Biochemist: The target is carnitine operon protein CaiE from Burkholderiales, possibly a single domain of it: MTCYELSGKRPCIDASSFVHESAVLIGDVHIGPGCYIGPCASLRGDFGRIEVGAGSNIQDCCVLHVAHGEFCRLEINSHIGHGAIVHGAHIGRDAMIGMNAVVMDGVEVGDTAIVGACAFLAGGATYSARHARNWSACARRTRAHAE
The starting antibody Fv, numbered sequentially along each chain, is: VH: EVQLVQSGAEVKKPGASVKVSCKASGYTSLAYGIYWVRQAPGQGLEWIGEINALFDEKNFNEKFKSRATLTVDTSTSTAYLELSSLRSEDTAVYYCARRTRRLYWGQGTLVTVSS VL: DIQMTQSPSSLSASVGDRVTITCKASQNIYGYLAWFQQKPGKAPKGLIRSSSILYSGVPSRFSGSGSGTDFTLTISSLQPEDFATYYCQQYYSDVKTFGQGTKVEIK

Structure prediction before any mutation:
Amino acid sequence: MTCYELSGKRPCIDASSFVHESAVLIGDVHIGPGCYIGPCASLRGDFGRIEVGAGSNIQDCCVLHVAHGEFCRLEINSHIGHGAIVHGAHIGRDAMIGMNAVVMDGVEVGDTAIVGACAFLAGGATYSARHARNWSACARRTRAHAE
Amino acid sequence: EVQLVQSGAEVKKPGASVKVSCKASGYTSLAYGIYWVRQAPGQGLEWIGEINALFDEKNFNEKFKSRATLTVDTSTSTAYLELSSLRSEDTAVYYCARRTRRLYWGQGTLVTVSS
Amino acid sequence: DIQMTQSPSSLSASVGDRVTITCKASQNIYGYLAWFQQKPGKAPKGLIRSSSILYSGVPSRFSGSGSGTDFTLTISSLQPEDFATYYCQQYYSDVKTFGQGTKVEIK
Repeated sequence: MTCYELSGKRPCIDASSFVHESAVLIGDVHIGPGCYIGPCASLRGDFGRIEVGAGSNIQDCCVLHVAHGEFCRLEINSHIGHGAIVHGAHIGRDAMIGMNAVVMDGVEVGDTAIVGACAFLAGGATYSARHARNWSACARRTRAHAE
Repeated sequence: EVQLVQSGAEVKKPGASVKVSCKASGYTSLAYGIYWVRQAPGQGLEWIGEINALFDEKNFNEKFKSRATLTVDTSTSTAYLELSSLRSEDTAVYYCARRTRRLYWGQGTLVTVSS
Repeated sequence: DIQMTQSPSSLSASVGDRVTITCKASQNIYGYLAWFQQKPGKAPKGLIRSSSILYSGVPSRFSGSGSGTDFTLTISSLQPEDFATYYCQQYYSDVKTFGQGTKVEIK
């Protein structure tokens, strides 16, 4: 993995976690124990902090970013599917984010929630396990309109 | 909206201990960036310490380090500040706060220490 | 610990005035600086994070600037609801510290 300092902050990675050599970690990034960070993942904390809770799994080509003064927080055992973008959001314990989903600033995904593949979660919203299922349907419609 | 709801006012004698609670309401699970601030009457804000239960990290203002205990009950989403060996100068309003994308403050808990 | 020194400790101003409050850190804190507003009997309210970024819902008459050790909060045109005490806070260090506060009073 490649780690870079930004504004006096360096990534802090628990020794028990695996970070693929092609992953890029920049700035205020904190990786808890037993995590997996997959190939080509990009985690960048710009004056904000990215927190990855124990046992979490971040799959290939995911992007985690946080706006200045913000937090991007993944709770224990969260799963971020291939190619997903999580931007300044809070992902609950045991939650699953589907492949290529886009989770925008201020979204809170509840514990055990499942977000469908290619879902779009608009900023500022809160999603429980029940609400996250409904968002999958909405995201599917939104994607269809874009085509 | 997410709120931090604190326990009620307390009156204590010097030498006693006080335990102030701070419960996160709403859809947010465990509050991972809870810090505590106090404000004595007519005085400025004073940072006490912080706890991040996600990483089992605690940081304290040196002034309080020997007397303050910070804990989090993950099952109830409640943070606690316990301050022991109370003195009259510990009379203050105690706030919990969470700095995330949105900045949340508890309503404050007045602790009065008097003989 | 990183010392935060605010200037002035208090000031008197009229509605419509431009108000400037400064905050100086004892060491480089880069841009890890927040500003808070507090009205009597109420909890503090966040105004600015990262030296210059407004929290949601904060009026655009508030602005922040600076980096390193010297920081400024500006209110471009003071409103009646802006009479309050203002605090800076550094959050670069694990041990956070506030400035002593600046009270903005009606002239």
All structures and binding effects here are computed predictions, not experimental findings.

The first candidate combines light-chain R49K and I53G. R49 hydrogen-bonds to the target's H68 backbone, contacts G69 and forms a salt bridge with E70, while I53 rests on H68. Is predicted binding worse than at the start?

Structural biologist: No, it is better, and this becomes the template. K49 keeps the salt bridge, but G53 makes no steady contact, and heavy-chain Y27 and R101 leave target T126 and D105. The contacts don't explain the gain.

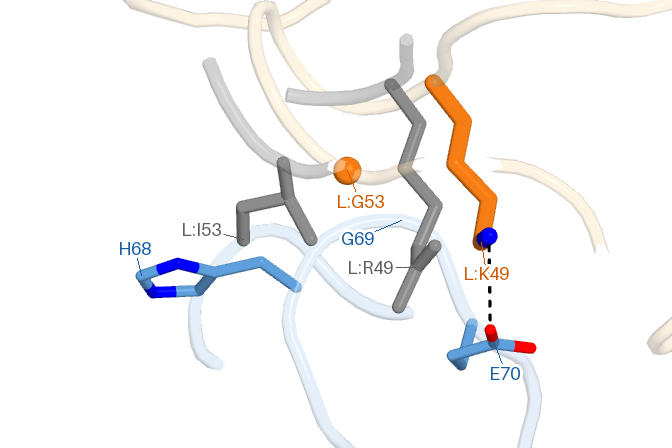
Light-chain R49K and I53G beside target H68, G69 and E70, with old side chains gray, new ones orange and target residues blue. Only one of the repeated predictions is pictured each time, with dashes for its possible hydrogen bonds; a bond that most other predictions lack is treated as absent in the text.

Biochemist: Heavy-chain F55 lies against target H30, G32, E51 and V52, and heavy-chain R101 against G106. Do F55Y and R101N leave the target bound more firmly in the model?

Structural biologist: No, far less firmly. Y55 hydrogen-bonds to the V52 backbone but leaves H30 and E51, while N101 meets E70 and bonds to the F71 backbone. The new bonds may not repay the lost packing and charge.

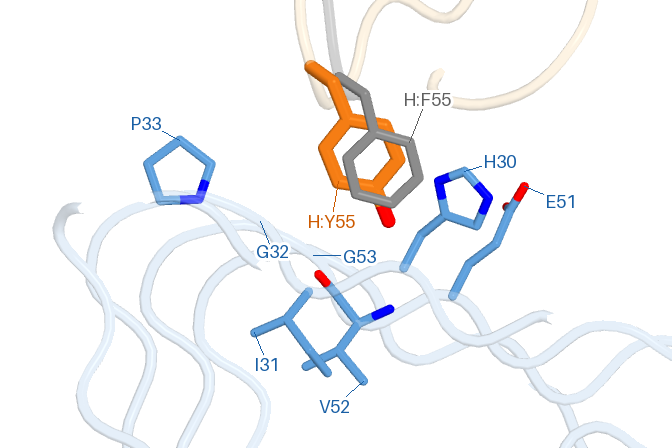
Heavy-chain F55Y near target H30, G32, E51 and V52.

Biochemist: Heavy-chain L54 touches target G53. Light-chain Y92 covers target G8 and K9, with a backbone hydrogen bond to K9. Do L54P and Y92L strengthen predicted binding?

Structural biologist: No, it gets far weaker, with no reliable binding mode. Proline may distort CDR-H2, or leucine may be a poor substitute for a flat ring.

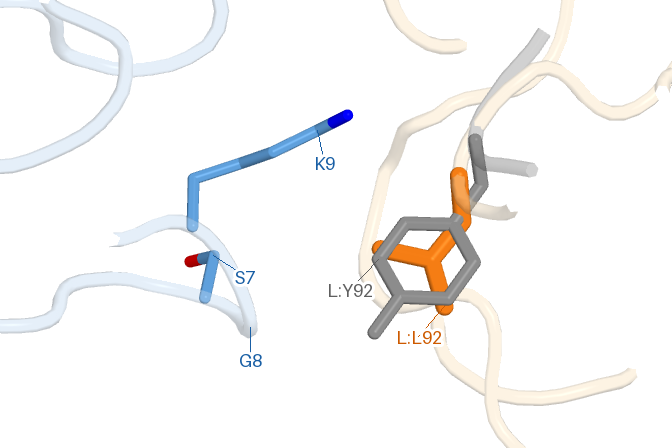
Light-chain Y92L near target S7, G8 and K9.

Biochemist: Light-chain Y30 sits on target S7 and G8. True or false: Y30K strengthens predicted binding.

Structural biologist: False; it is far weaker, and the complex becomes uncertain. Glycine leaves backbone exposed for a ring to lie on. Lysine probably loses that fit, and brings positive charge near target K9.

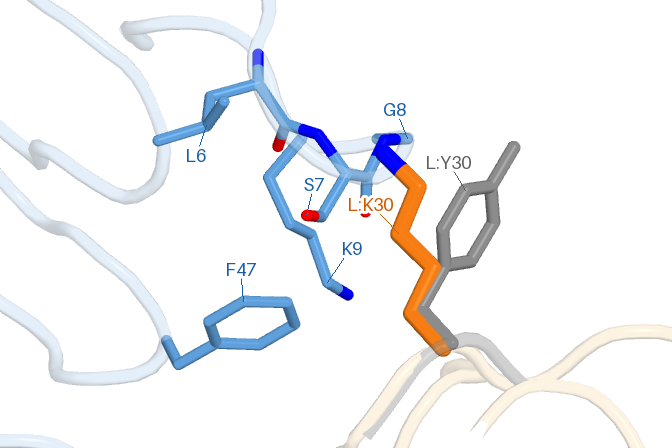
Light-chain Y30K, laid onto the template's pose, near target S7, G8 and K9.

Biochemist: Now heavy-chain R101N joins light-chain Y32V, removing side chains that touch target G106 and K9 respectively. Is this predicted to bind worse than the template?

Structural biologist: Yes, worse. The antibody shifts: N101 keeps G106 and bonds to the target's G88 backbone, while V32 meets G69. Polar contacts appear elsewhere, but light-chain Y30 leaves target S7. Losing aromatic coverage of S7 and K9 may contribute.

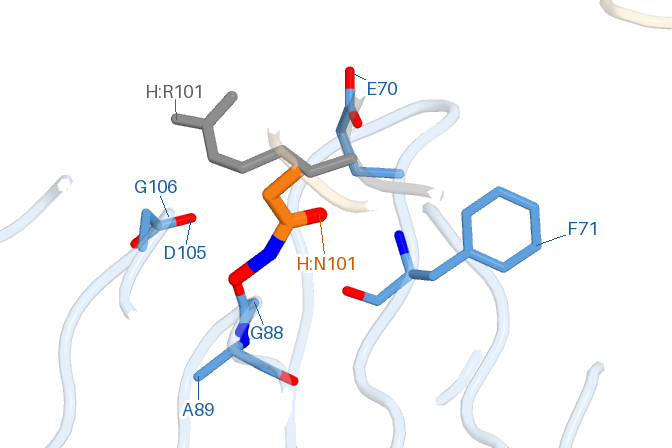
Heavy-chain R101N near target E70, G88, D105 and G106.

Biochemist: Heavy-chain Y32 rests against target R73, and light-chain Y92 against G8 and K9. I wonder whether heavy-chain Y32M with light-chain Y92V gives firmer modelled binding.

Structural biologist: No, far less firm, without a trustworthy placement. Both replacements remove rings beside long, basic target side chains, so either could be responsible.

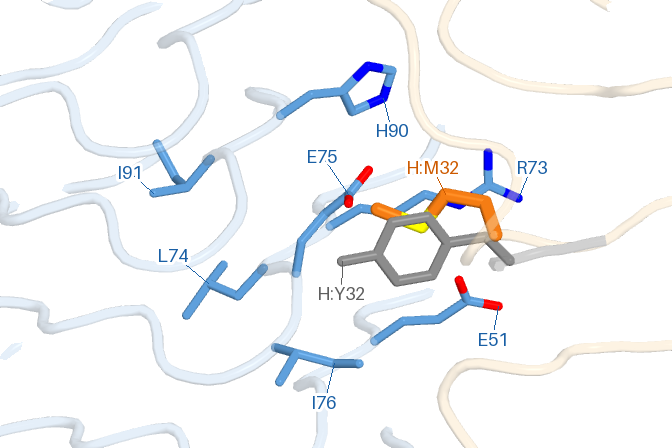
Heavy-chain Y32M near target R73, E75 and H90.

Biochemist: Light-chain S50 touches target H68. Does S50M, together with light-chain Y92D at the G8 and K9 patch, strengthen predicted binding?

Structural biologist: No, it becomes far weaker, and the docking is unresolved. Aspartate could in principle pair with K9, but it probably cannot replace the ring's surface. Methionine's share is unknown.

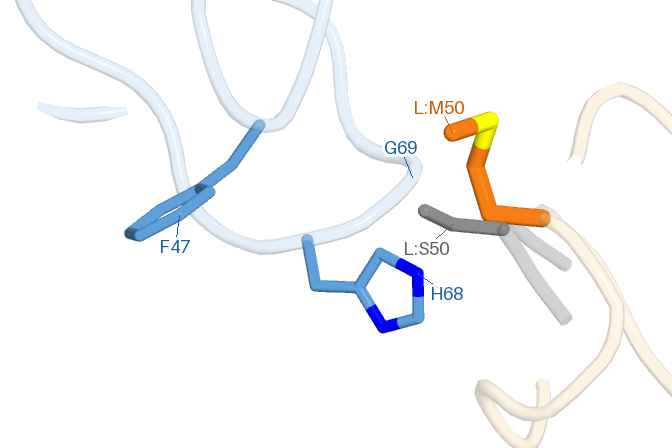
Light-chain S50M near target F47, H68 and G69.

Biochemist: Heavy-chain L54 contacts target G53, and light-chain Y32 contacts K9. True or false: heavy-chain L54R with light-chain Y32H improves predicted binding.

Structural biologist: False; it is far weaker, with no dependable arrangement. Arginine may be too long for its site, or histidine may cover K9 less well.

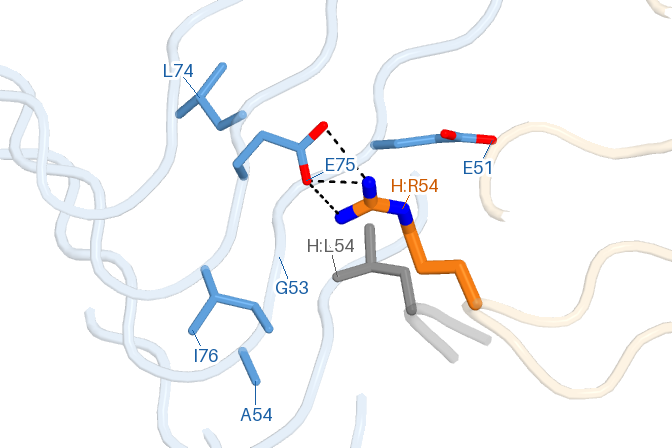
Heavy-chain L54R near target E51, G53 and E75.

Biochemist: What about heavy-chain L54H and R101Y, where the old residues touch target G53 and G106? Is predicted binding worse?

Structural biologist: Yes, far worse, and the model cannot settle on a complex. Tyrosine removes a positive charge near target E70 and D105, while histidine makes position 54 more polar. Either might hurt.

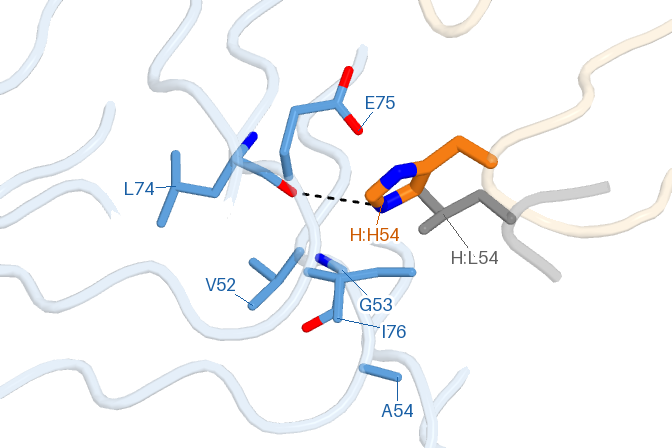
Heavy-chain L54H near target G53, E75 and I76.

Biochemist: Heavy-chain S29 only grazes target E75, and heavy-chain R101 lies on G106. Would S29D with R101E hold the target more firmly in the prediction?

Structural biologist: No, far less firmly, and no convincing orientation emerges. Repulsion is plausible, since both put negative charge near acidic target residues: E75 for one, E70 and D105 for the other.

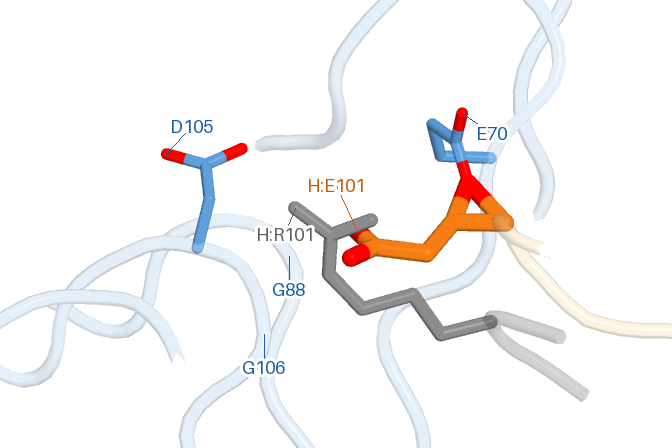
Heavy-chain R101E near target E70, D105 and G106.

Biochemist: Heavy-chain Y27 brushes target E108 through D111, while heavy-chain L54 sits on G53. Do Y27H and L54D strengthen predicted binding?

Structural biologist: No, it gets weaker. The antibody shifts, H27 just skims D111, and light-chain Y30 leaves target G8. D54 touches G53 and I76 but lies close to E75, which probably repels it.

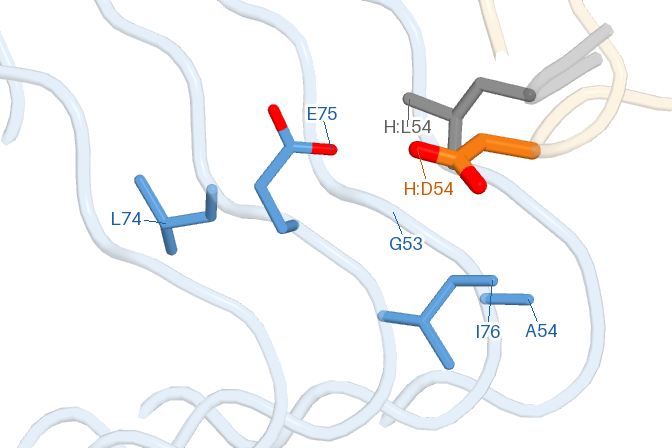
Heavy-chain L54D near target G53, E75 and I76.

Biochemist: Heavy-chain Y32 contacts target R73, and light-chain K49 pairs with E70. True or false: heavy-chain Y32F with the reversion light-chain K49R strengthens predicted binding.

Structural biologist: False; it is essentially unchanged, so the template stays. F32 contacts R73, E75 and H90. R49 keeps the salt bridge, touches G69 and regains the H68 backbone bond. Preserving the ring and the charge may be enough.

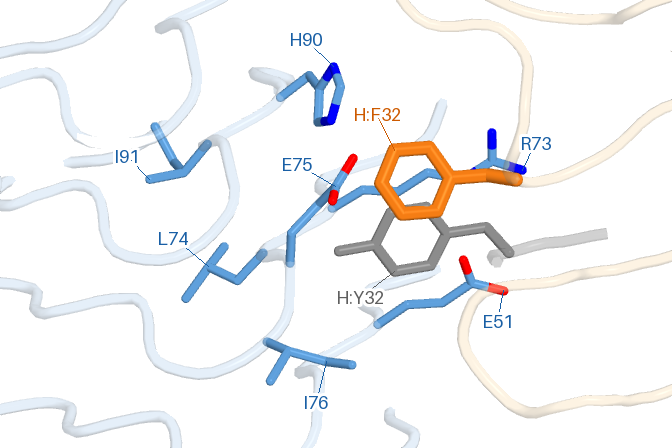
Heavy-chain Y32F near target R73, E75 and H90.

Biochemist: Take light-chain S50H and Y92F, where serine touches target H68 and tyrosine covers G8 and K9. Is this candidate predicted to bind worse?

Structural biologist: No, better, and it becomes the template. H50 lies against H68 and G69, with a backbone hydrogen bond to H68. F92 preserves tyrosine's contacts, so the hydroxyl seems dispensable. Histidine's added contact may explain the gain, though neither replacement is isolated.

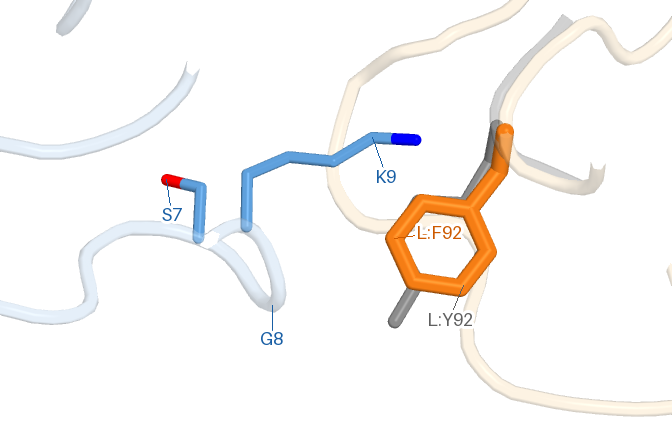
Light-chain Y92F near target S7, G8 and K9.

Biochemist: Light-chain G53 hardly reaches target H68. Does G53F leave the target more firmly bound in the model?

Structural biologist: Yes, more firmly, and it is carried forward. F53 settles against H68, while heavy-chain L54 gains target E75 and heavy-chain R101 gains E70 and D105. The ring probably suits histidine's flat surface. Bulk alone seems an insufficient explanation, since the earlier gain came with removing isoleucine here.

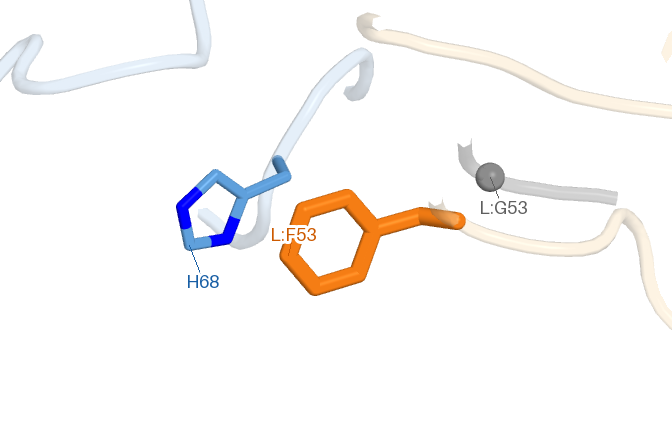
Light-chain G53F beside target H68.

Biochemist: Heavy-chain R99 lies on target F71 and makes a backbone hydrogen bond with R73. Does R99Y strengthen predicted binding?

Structural biologist: No, it stays about the same, and the template is kept. Y99 still contacts F71 but loses the bond. Either side chain apparently offers F71 enough surface.

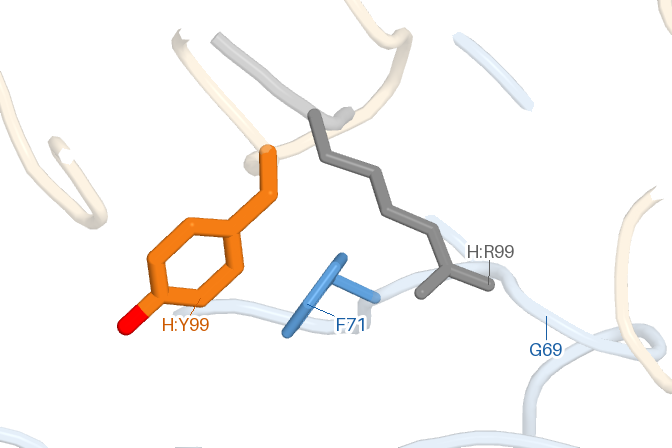
Heavy-chain R99Y near target G69 and F71.

Biochemist: Which design comes out best overall?

Structural biologist: The one with light-chain R49K, S50H, I53F and Y92F, predicted to bind far better than the start, with a confidently modelled interface: VH: EVQLVQSGAEVKKPGASVKVSCKASGYTSLAYGIYWVRQAPGQGLEWIGEINALFDEKNFNEKFKSRATLTVDTSTSTAYLELSSLRSEDTAVYYCARRTRRLYWGQGTLVTVSS VL: DIQMTQSPSSLSASVGDRVTITCKASQNIYGYLAWFQQKPGKAPKGLIKHSSFLYSGVPSRFSGSGSGTDFTLTISSLQPEDFATYYCQQYFSDVKTFGQGTKVEIK

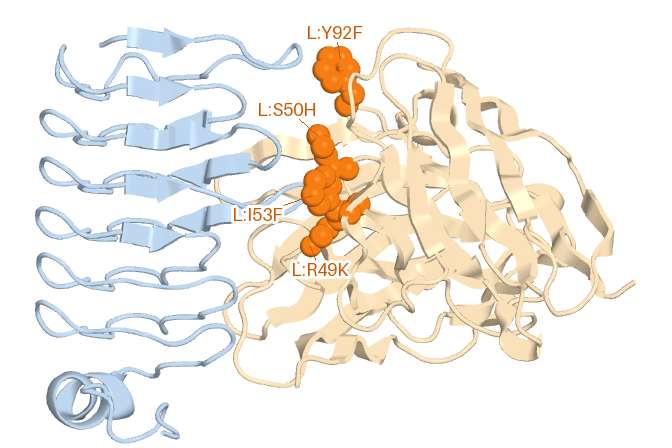
The final complex, target pale blue and binder pale orange, with side chains that differ from the start as orange spheres.

Biochemist: What does this target want from a binder?

Structural biologist: The predictions favor rings on its loops. Light-chain Y30, Y32 and an aromatic residue at 92 cover target S7 through K9. Light-chain H50 and F53 flank target H68, and lysine or arginine at light-chain 49 pairs with E70.

In the heavy chain, they favor keeping R101 between target E70 and D105, a ring at 32 against R73, and hydrophobic L54 and F55 over the patch around H30, E51 and G53. Heavy-chain S29 and N52 hydrogen-bond to target E75 and E51, and position 99 accepts arginine or tyrosine against F71.

They disfavor acidic side chains near target E70, E75 and D105, and losing the rings over S7 through K9. Most of that evidence comes from paired replacements; only light-chain Y30K and G53F isolate a predicted loss and a predicted gain.